Designing a minibinder against GrpE

The target is GrpE from Chitinophagaceae, a nucleotide exchange factor that helps the chaperone DnaK release ADP.

The target sequence, which may cover just one domain: MQHTLAIINQVFEIKQKLEQDNLAGKFERNFNRLFSAFEEEGYTCNNPLGERYTDSRSDCTANIVGRESKNMMITQVIKPIIYQKENGALTLIQKGIVIVESK

The starting binder, 70 residues long: GLSEKQFKILLNELFEILKNLVKKFNPELKEVFREIYKKLRFIYEELYEGGFIDFKDLEEFEKFIEEFEN

Structure prediction before any mutation:
Amino acid sequence: MQHTLAIINQVFEIKQKLEQDNLAGKFERNFNRLFSAFEEEGYTCNNPLGERYTDSRSDCTANIVGRESKNMMITQVIKPIIYQKENGALTLIQKGIVIVESK
Amino acid sequence: GLSEKQFKILLNELFEILKNLVKKFNPELKEVFREIYKKLRFIYEELYEGGFIDFKDLEEFEKFIEEFEN
Repeated sequence: MQHTLAIINQVFEIKQKLEQDNLAGKFERNFNRLFSAFEEEGYTCNNPLGERYTDSRSDCTANIVGRESKNMMITQVIKPIIYQKENGALTLIQKGIVIVESK
Repeated sequence: GLSEKQFKILLNELFEILKNLVKKFNPELKEVFREIYKKLRFIYEELYEGGFIDFKDLEEFEKFIEEFEN
């Protein structure tokens, strides 16, 4: 598990870097297959980029930039949200690490 | 943990990404490749330390990267 999480996180970072440089479309099939391989082993990786952040969500650790407001949005994702499925049950095994900003 | 089948998929897809990046001779992509290369090296080291690949696999990866860096 510890090695698997580290690997998933690096694959996520590679995908993000390619997106930032407008190259992600060239590798869409590759990343779909990589994340499908993780899902076959029970690991679901969620990217919360662009979602609303509120104190009620427990799946992310937020780093706030600027002043707090009621309209906080996730503007950067440092680590994805990872669940592990075992016998039909999902367990949160890694909180997303995100940067949030007021909109 | 990951199964042997899933490690084969992981390695094949990572190699395809790397090969496609190396085929591009665009200077703008050199920095992108360097960052991705570091992350790929980390993945290979994790696989080796976990016992899923051997030293020959690490040598093949290093040889391939050496061609790109030079």

The site is mostly helical, with hydrophobic target residues such as I7, I14, F27 and L34 bordered by polar and charged ones. The binder's first helix lies mainly along the target's F27 to E41, and its second along the target's H3 to D21.

None of these binders has been made or tested; all structures and outcomes are predictions. Each variant adds one mutation to the working design, the best binder so far, and is compared with it.

1. What's the binding verdict on K5→R? Result: unfavorable, with far weaker predicted binding. K5, in the binder's first helix, has no lasting contact with the target, and the arginine variant cannot be placed on the target reliably. Both side chains are positive, and the contacts don't explain so large a drop. K5 stays.

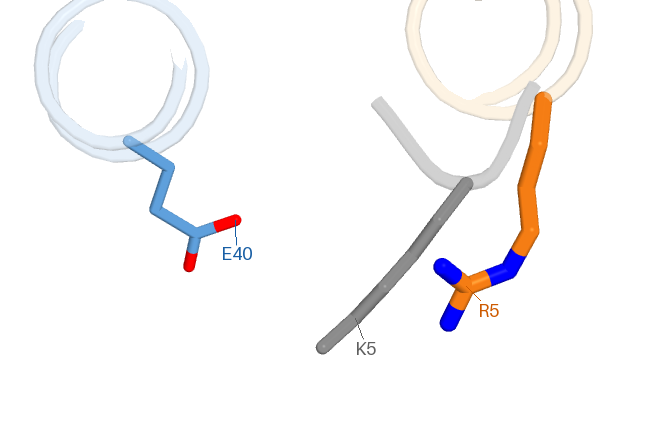
K5→R near target E40, with the old side chain in gray, the new one in orange and the target in blue. Only one of the repeated predictions is pictured each time, with dashes for its possible hydrogen bonds; some don't hold up in repeat predictions, and the text doesn't count them.

2. Is L40→N a favorable change? Result: no, it is predicted to be very unfavorable. L40, in the binder's second helix, rests against target I14, while the asparagine variant finds no convincing fit. A polar amide is probably a poor partner for that hydrophobic side chain, since it would give up hydrogen bonds to water for little in return. L40 is kept.

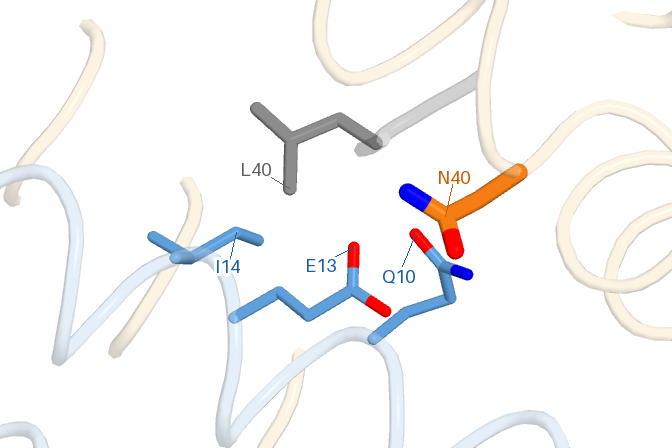
L40→N, overlaid on the earlier design's pose, with target Q10, E13 and I14.

3. Is the binder improved by I36→Y? Result: it appears not; predicted binding worsens. The binder's I36 nestles against target I14 and L18 from the second helix. With tyrosine, the arrangement of the complex becomes uncertain, perhaps because a large, rigid ring doesn't fit where isoleucine does. The mutation is dropped.

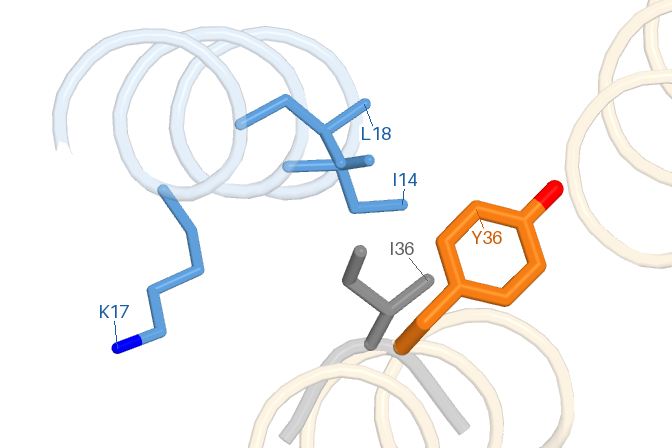
I36→Y beside target I14, K17 and L18.

4. What's the verdict on L47→M? Result: indifferent, with no real change in predicted binding. Methionine leans on target I7 from the second helix, as leucine does. Elsewhere, binder S3 and E13 lose hydrogen bonds to target E41 and N30 respectively, and binder L10 comes away from target I7, at no evident net cost. The starting binder remains the working design.

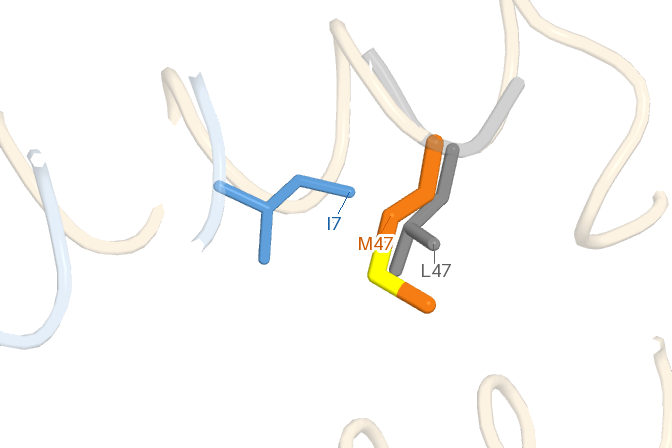
L47→M next to target I7.

5. Does K24→I favor binding? Result: yes, binding is predicted to strengthen. In the binder's first helix, K24 only grazes target K26, whereas isoleucine settles against both K26 and F27 of the target. The likely benefit is hydrophobic contact with the aromatic ring, along with the removal of a positive charge beside another.

Binder F33 also gains contact with target L23, binder I36 trades target I14 for K17, and binder E16 loses its salt bridge to target R29. K24→I joins the working design.

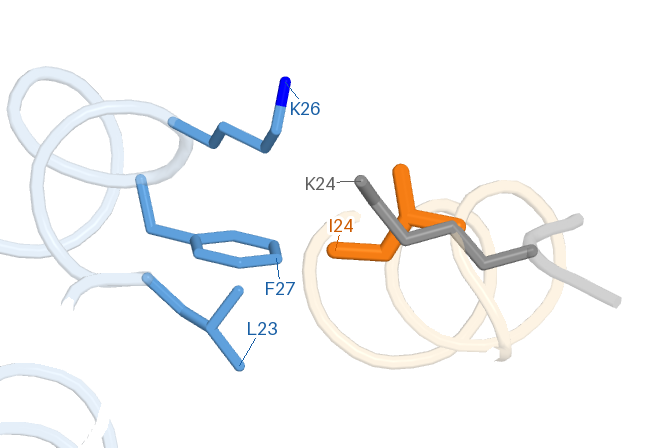
K24→I with target L23, K26 and F27.

6. Does L47→I improve the binder? Result: apparently not; modelled binding is far worse. Leucine lies against target I7, but its isomer leaves the binder without a dependable docking position. Isoleucine branches closer to the backbone, which may suit this stretch of helix badly even though it is similarly hydrophobic. The working design keeps L47.

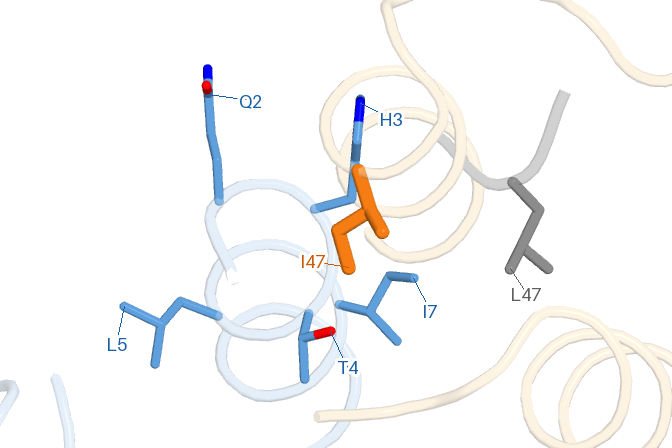
L47→I, overlaid on the earlier design's pose, near target H3, T4 and I7.

7. How does binding fare with L10→M? Result: unfavorably, with weaker binding predicted. From the binder's first helix, both side chains reach target I7, L34 and F38, so the contacts alone don't explain the loss. Leucine may fill this hydrophobic patch more snugly, or the more flexible methionine may cost more to hold still. L10 stays.

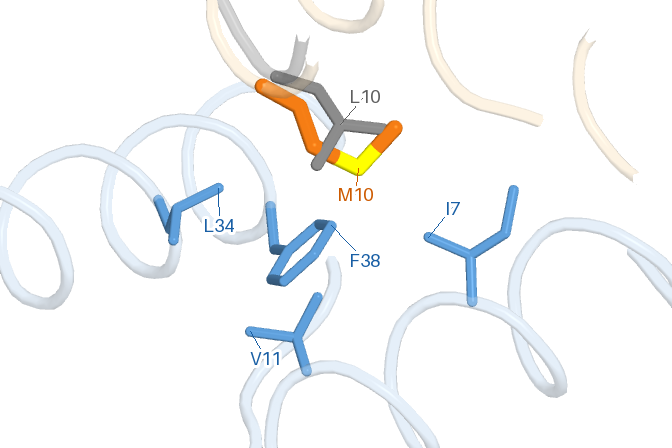
L10→M among target I7, V11, L34 and F38.

8. Is E35→Y a favorable mutation? Result: it is predicted to be neutral. The salt bridge from E35, in the second helix, to target K17 gives way to tyrosine lying against the same lysine. Binder L14 and I36 gain contact with target V11 and I14 respectively. Binder I24 and L29 lose target F27 and L23, and binder S3 loses a backbone hydrogen bond to target E41. The trades seem to cancel, and E35 is retained.

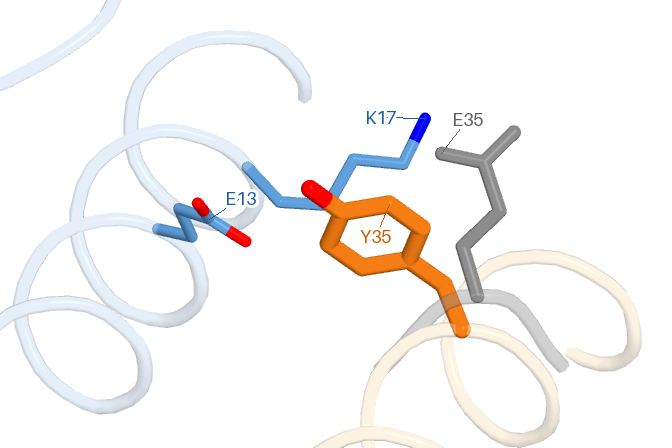
E35→Y beside target E13 and K17.

9. Is the binder better with I43→T? Result: it appears not; predicted binding falls sharply. I43, in the second helix, presses against target I7 and Q10. Threonine merely brushes those residues and target I14, and the binder's neighboring F42 loses its contact with target A6. A smaller, more polar side chain probably leaves this part of the interface underfilled. I43 stays.

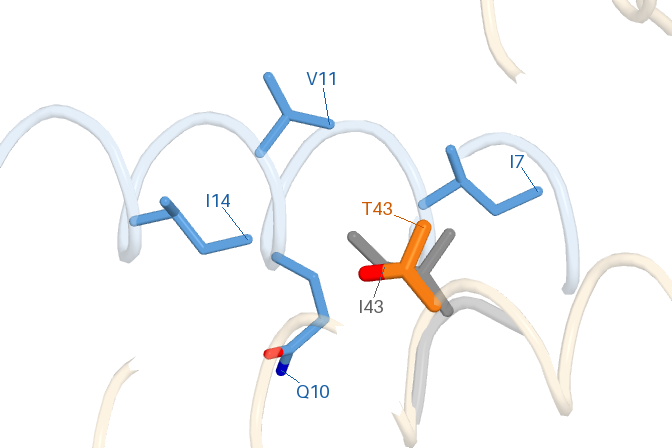
I43→T with target I7, Q10, V11 and I14.

10. What's the binding verdict on L47→A? Result: unfavorable, with weaker computed binding. Alanine hardly reaches target I7, and farther away binder I24 and L29 lose their contacts with target F27 and L23. Alanine generally suits helices, so lost hydrophobic bulk is a likelier cause than a damaged helix. The variant is set aside.

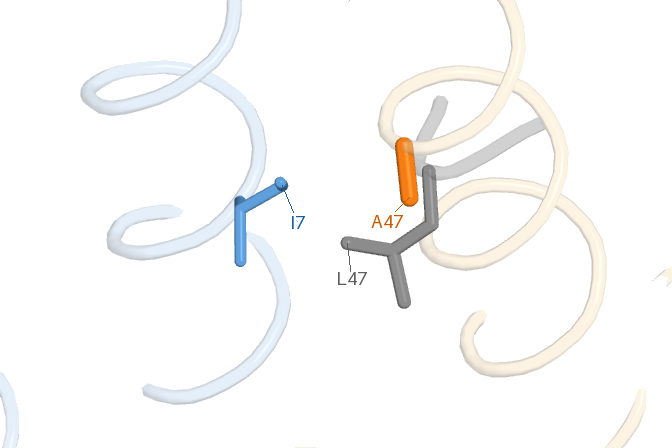
L47→A next to target I7.

11. Is L47→D favorable for binding? Result: no, the prediction is strongly unfavorable. Leucine's contact with target I7 gives way to a complex with no well-defined arrangement. Aspartate is short, charged and a poor helix former, any of which could count against it beside a hydrophobic residue. It is not carried forward.

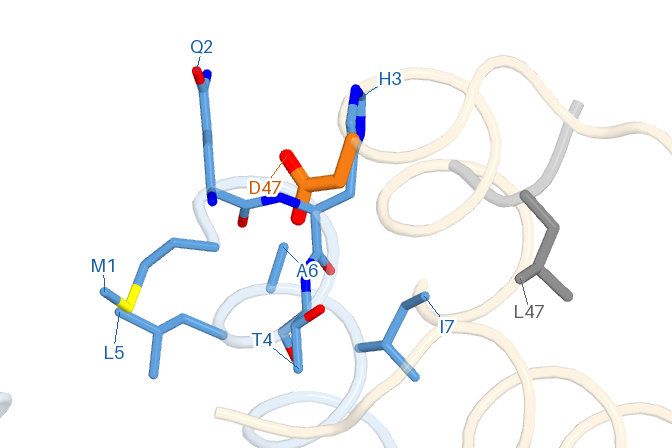
L47→D, overlaid on the earlier design's pose, with target residues M1 through I7.

12. Is the binder, now carrying I24, improved by L47→M? Result: it appears so; predicted binding strengthens. Methionine only skims target I7, making less contact than leucine does. Meanwhile, binder F7 gains contact with target I7 and binder L10 loses it.

These shifts don't clearly explain the gain. The same mutation is neutral in variant 4, before K24→I, so its effect may depend on the rest of the binder. L47→M joins the working design.

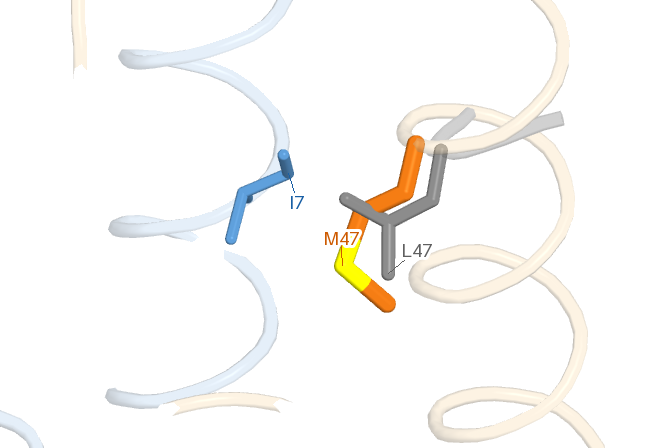
L47→M shown with target I7.

13. What's the verdict on G50→L? Result: favorable, with stronger predicted binding. Glycine, in the binder's second helix, scarcely meets target H3, while leucine rests against it. The added surface plausibly helps, as may leucine's greater preference for a helix. Binder I9 gains contact with target A37, while binder Q6, I43 and E46 lose contacts with target E40, V11 and A6 respectively. G50→L is carried forward.

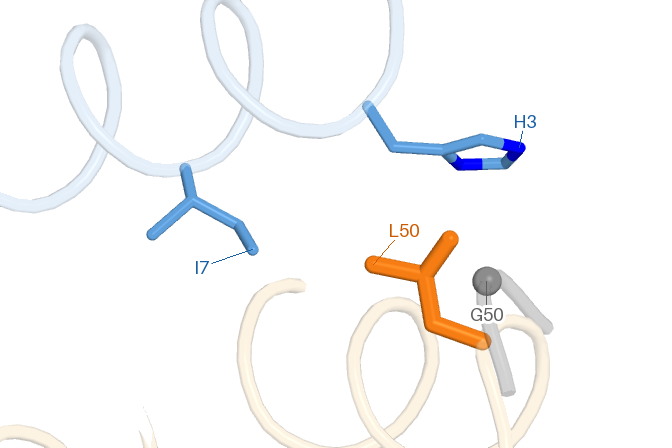
G50→L near target H3 and I7.

14. Is K5→R favorable in the current working design? Result: it is predicted to be neither helpful nor harmful. Where lysine has no regular partner, arginine forms a salt bridge with target E40. Binder Q6 gains a hydrogen bond to the same glutamate, and binder L14 loses contact with target L34.

A new salt bridge need not bring a net gain, since both charges also interact well with water. The steep drop in variant 1 doesn't recur, which again suggests that context matters. K5 stays.

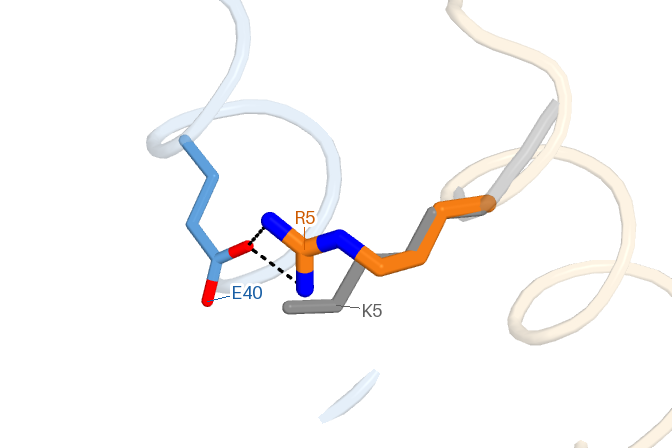
K5→R shown with target E40.

15. Does K39→D make a better binder? Result: it seems not; modelled binding worsens. K39, in the second helix, stretches along target Q10, E13 and I14 and forms a salt bridge with that glutamate. Aspartate still touches target Q10 and I14, adds a hydrogen bond to the glutamine, and pairs with target K17 instead of E13.

Binder E35 loses its own salt bridge to target K17, and binder V32 loses contact with that lysine, although binder F33 gains target L23. The reversed charge seems to abandon one partner only to compete for another. K39 is kept.

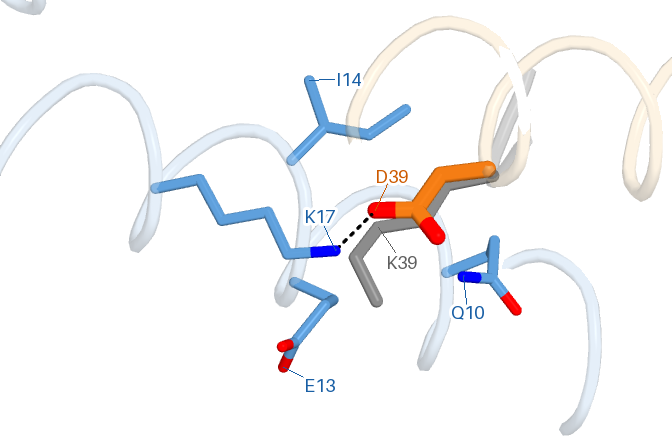
K39→D with target Q10, E13, I14 and K17.

16. How does binding fare with G1→S? Result: no real change is predicted. The binder's first residue hydrogen-bonds to target Y43 through the backbone in both versions, which is presumably why a small added side chain matters little. The working design keeps G1.

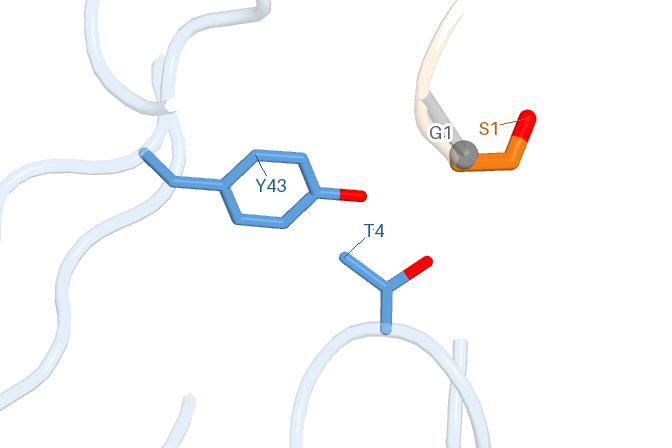
G1→S near target T4 and Y43.

17. Is E13→N a favorable change? Result: the prediction is neutral. The binder's E13, in the first helix, hydrogen-bonds to target N30, lies against target R33 and L34, and forms a salt bridge with that arginine. Asparagine gives up the salt bridge but keeps the hydrogen bond and touches all three residues, while binder L14 loses target L34. The charge therefore looks dispensable, but with no gain, E13 stays.

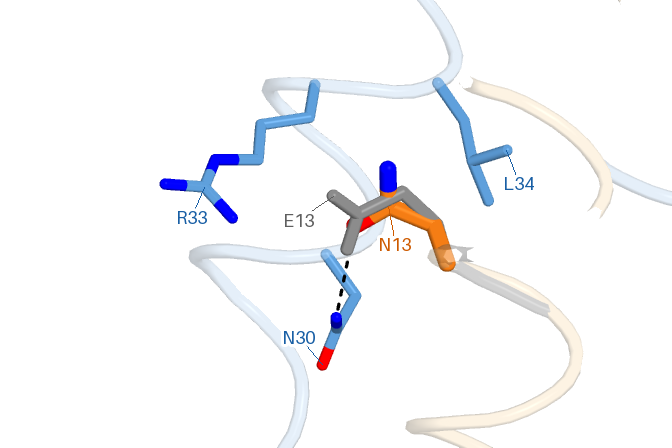
Binder E13→N with target N30, R33 and L34.

18. Is the binder improved by E13→A? Result: it appears not; predicted binding weakens. Alanine still meets target L34 but loses target R33 and the hydrogen bond to target N30. A new hydrogen bond from binder N20 to target N30 apparently doesn't compensate. Taken with the asparagine variant, this suggests that reach and hydrogen bonding matter more here than charge. The mutation is dropped.

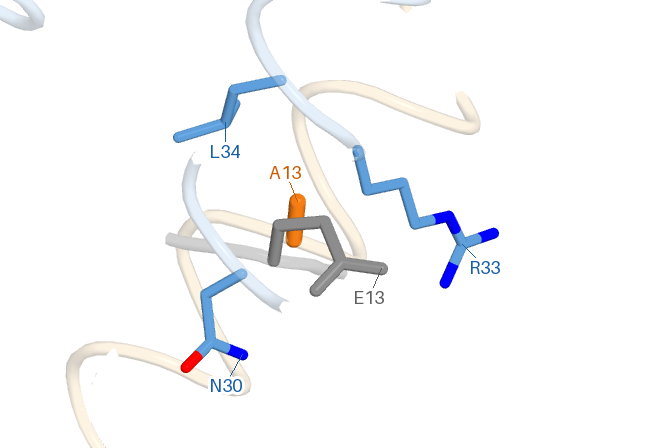
Binder E13→A with target N30, R33 and L34.

19. What's the binding verdict on S3→T? Result: indifferent, with predicted binding about the same. In the binder's opening loop, serine hydrogen-bonds to target E41, whereas threonine simply rests against it. Binder Q6 gains a hydrogen bond to target E40, which may offset the loss. S3 is retained.

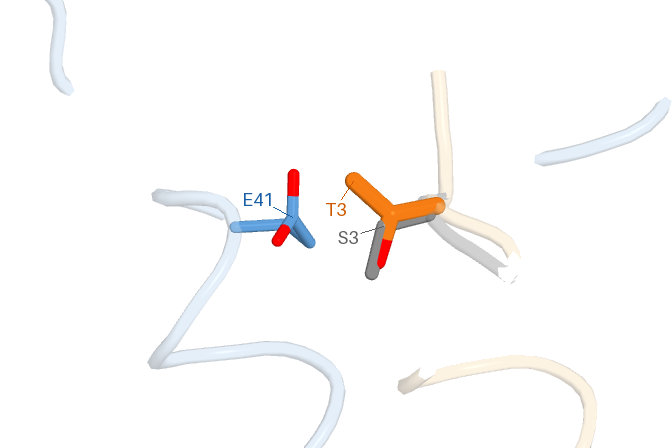
S3→T beside target E41.

The best design overall carries K24→I, L47→M and G50→L. It is predicted to bind far better than the starting binder, and its interface is modelled with confidence.

Its sequence: GLSEKQFKILLNELFEILKNLVKIFNPELKEVFREIYKKLRFIYEEMYELGFIDFKDLEEFEKFIEEFEN

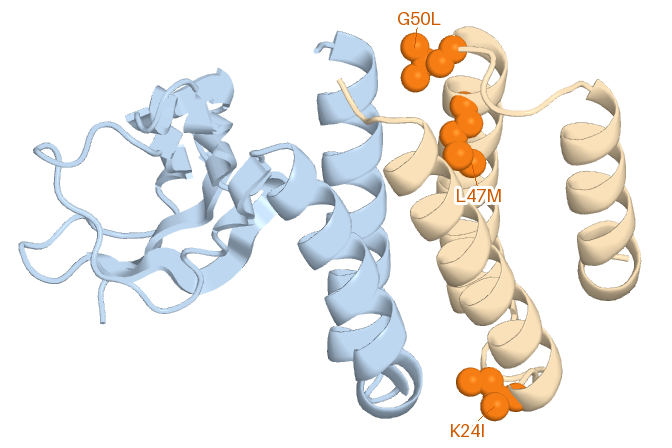
The whole final complex, with the target in pale blue, the binder in pale orange and the changed side chains I24, M47 and L50 as orange spheres.

So what does this target want from a binder? The predictions favor two helices that lay well-fitted hydrophobic side chains along its nonpolar surface. On the first, binder L10 meets target I7, L34 and F38. On the second, binder I36 and L40 cover target I14, and binder I43 meets target I7 and Q10. The one replacement tried at each of these positions weakens predicted binding, most severely when it is small and polar. Binder I17 and L21 also sit against target F27, though no variant probes them.

At the ends of the interface, the predictions favor more hydrophobic contact, with isoleucine at binder position 24 against target K26 and F27, and leucine at 50 against target H3. Binder position 47 is selective. Methionine does best once I24 is present, despite little direct contact, and leucine comes next. Alanine is worse, and isoleucine and aspartate are far worse.

Among the polar positions, the predictions favor lysine over aspartate at binder position 39, opposite target E13. At binder position 13 they favor a side chain that can hydrogen-bond to target N30 and reach target R33, as both glutamate and asparagine do. Binder positions 1, 3 and 35 tolerate the mutations tried without benefit, and arginine at 5 is neutral at best. What the predictions warn against is adding polarity to the hydrophobic core, changing the size or shape of side chains that already fit it, and reversing a charge that has a partner on the target.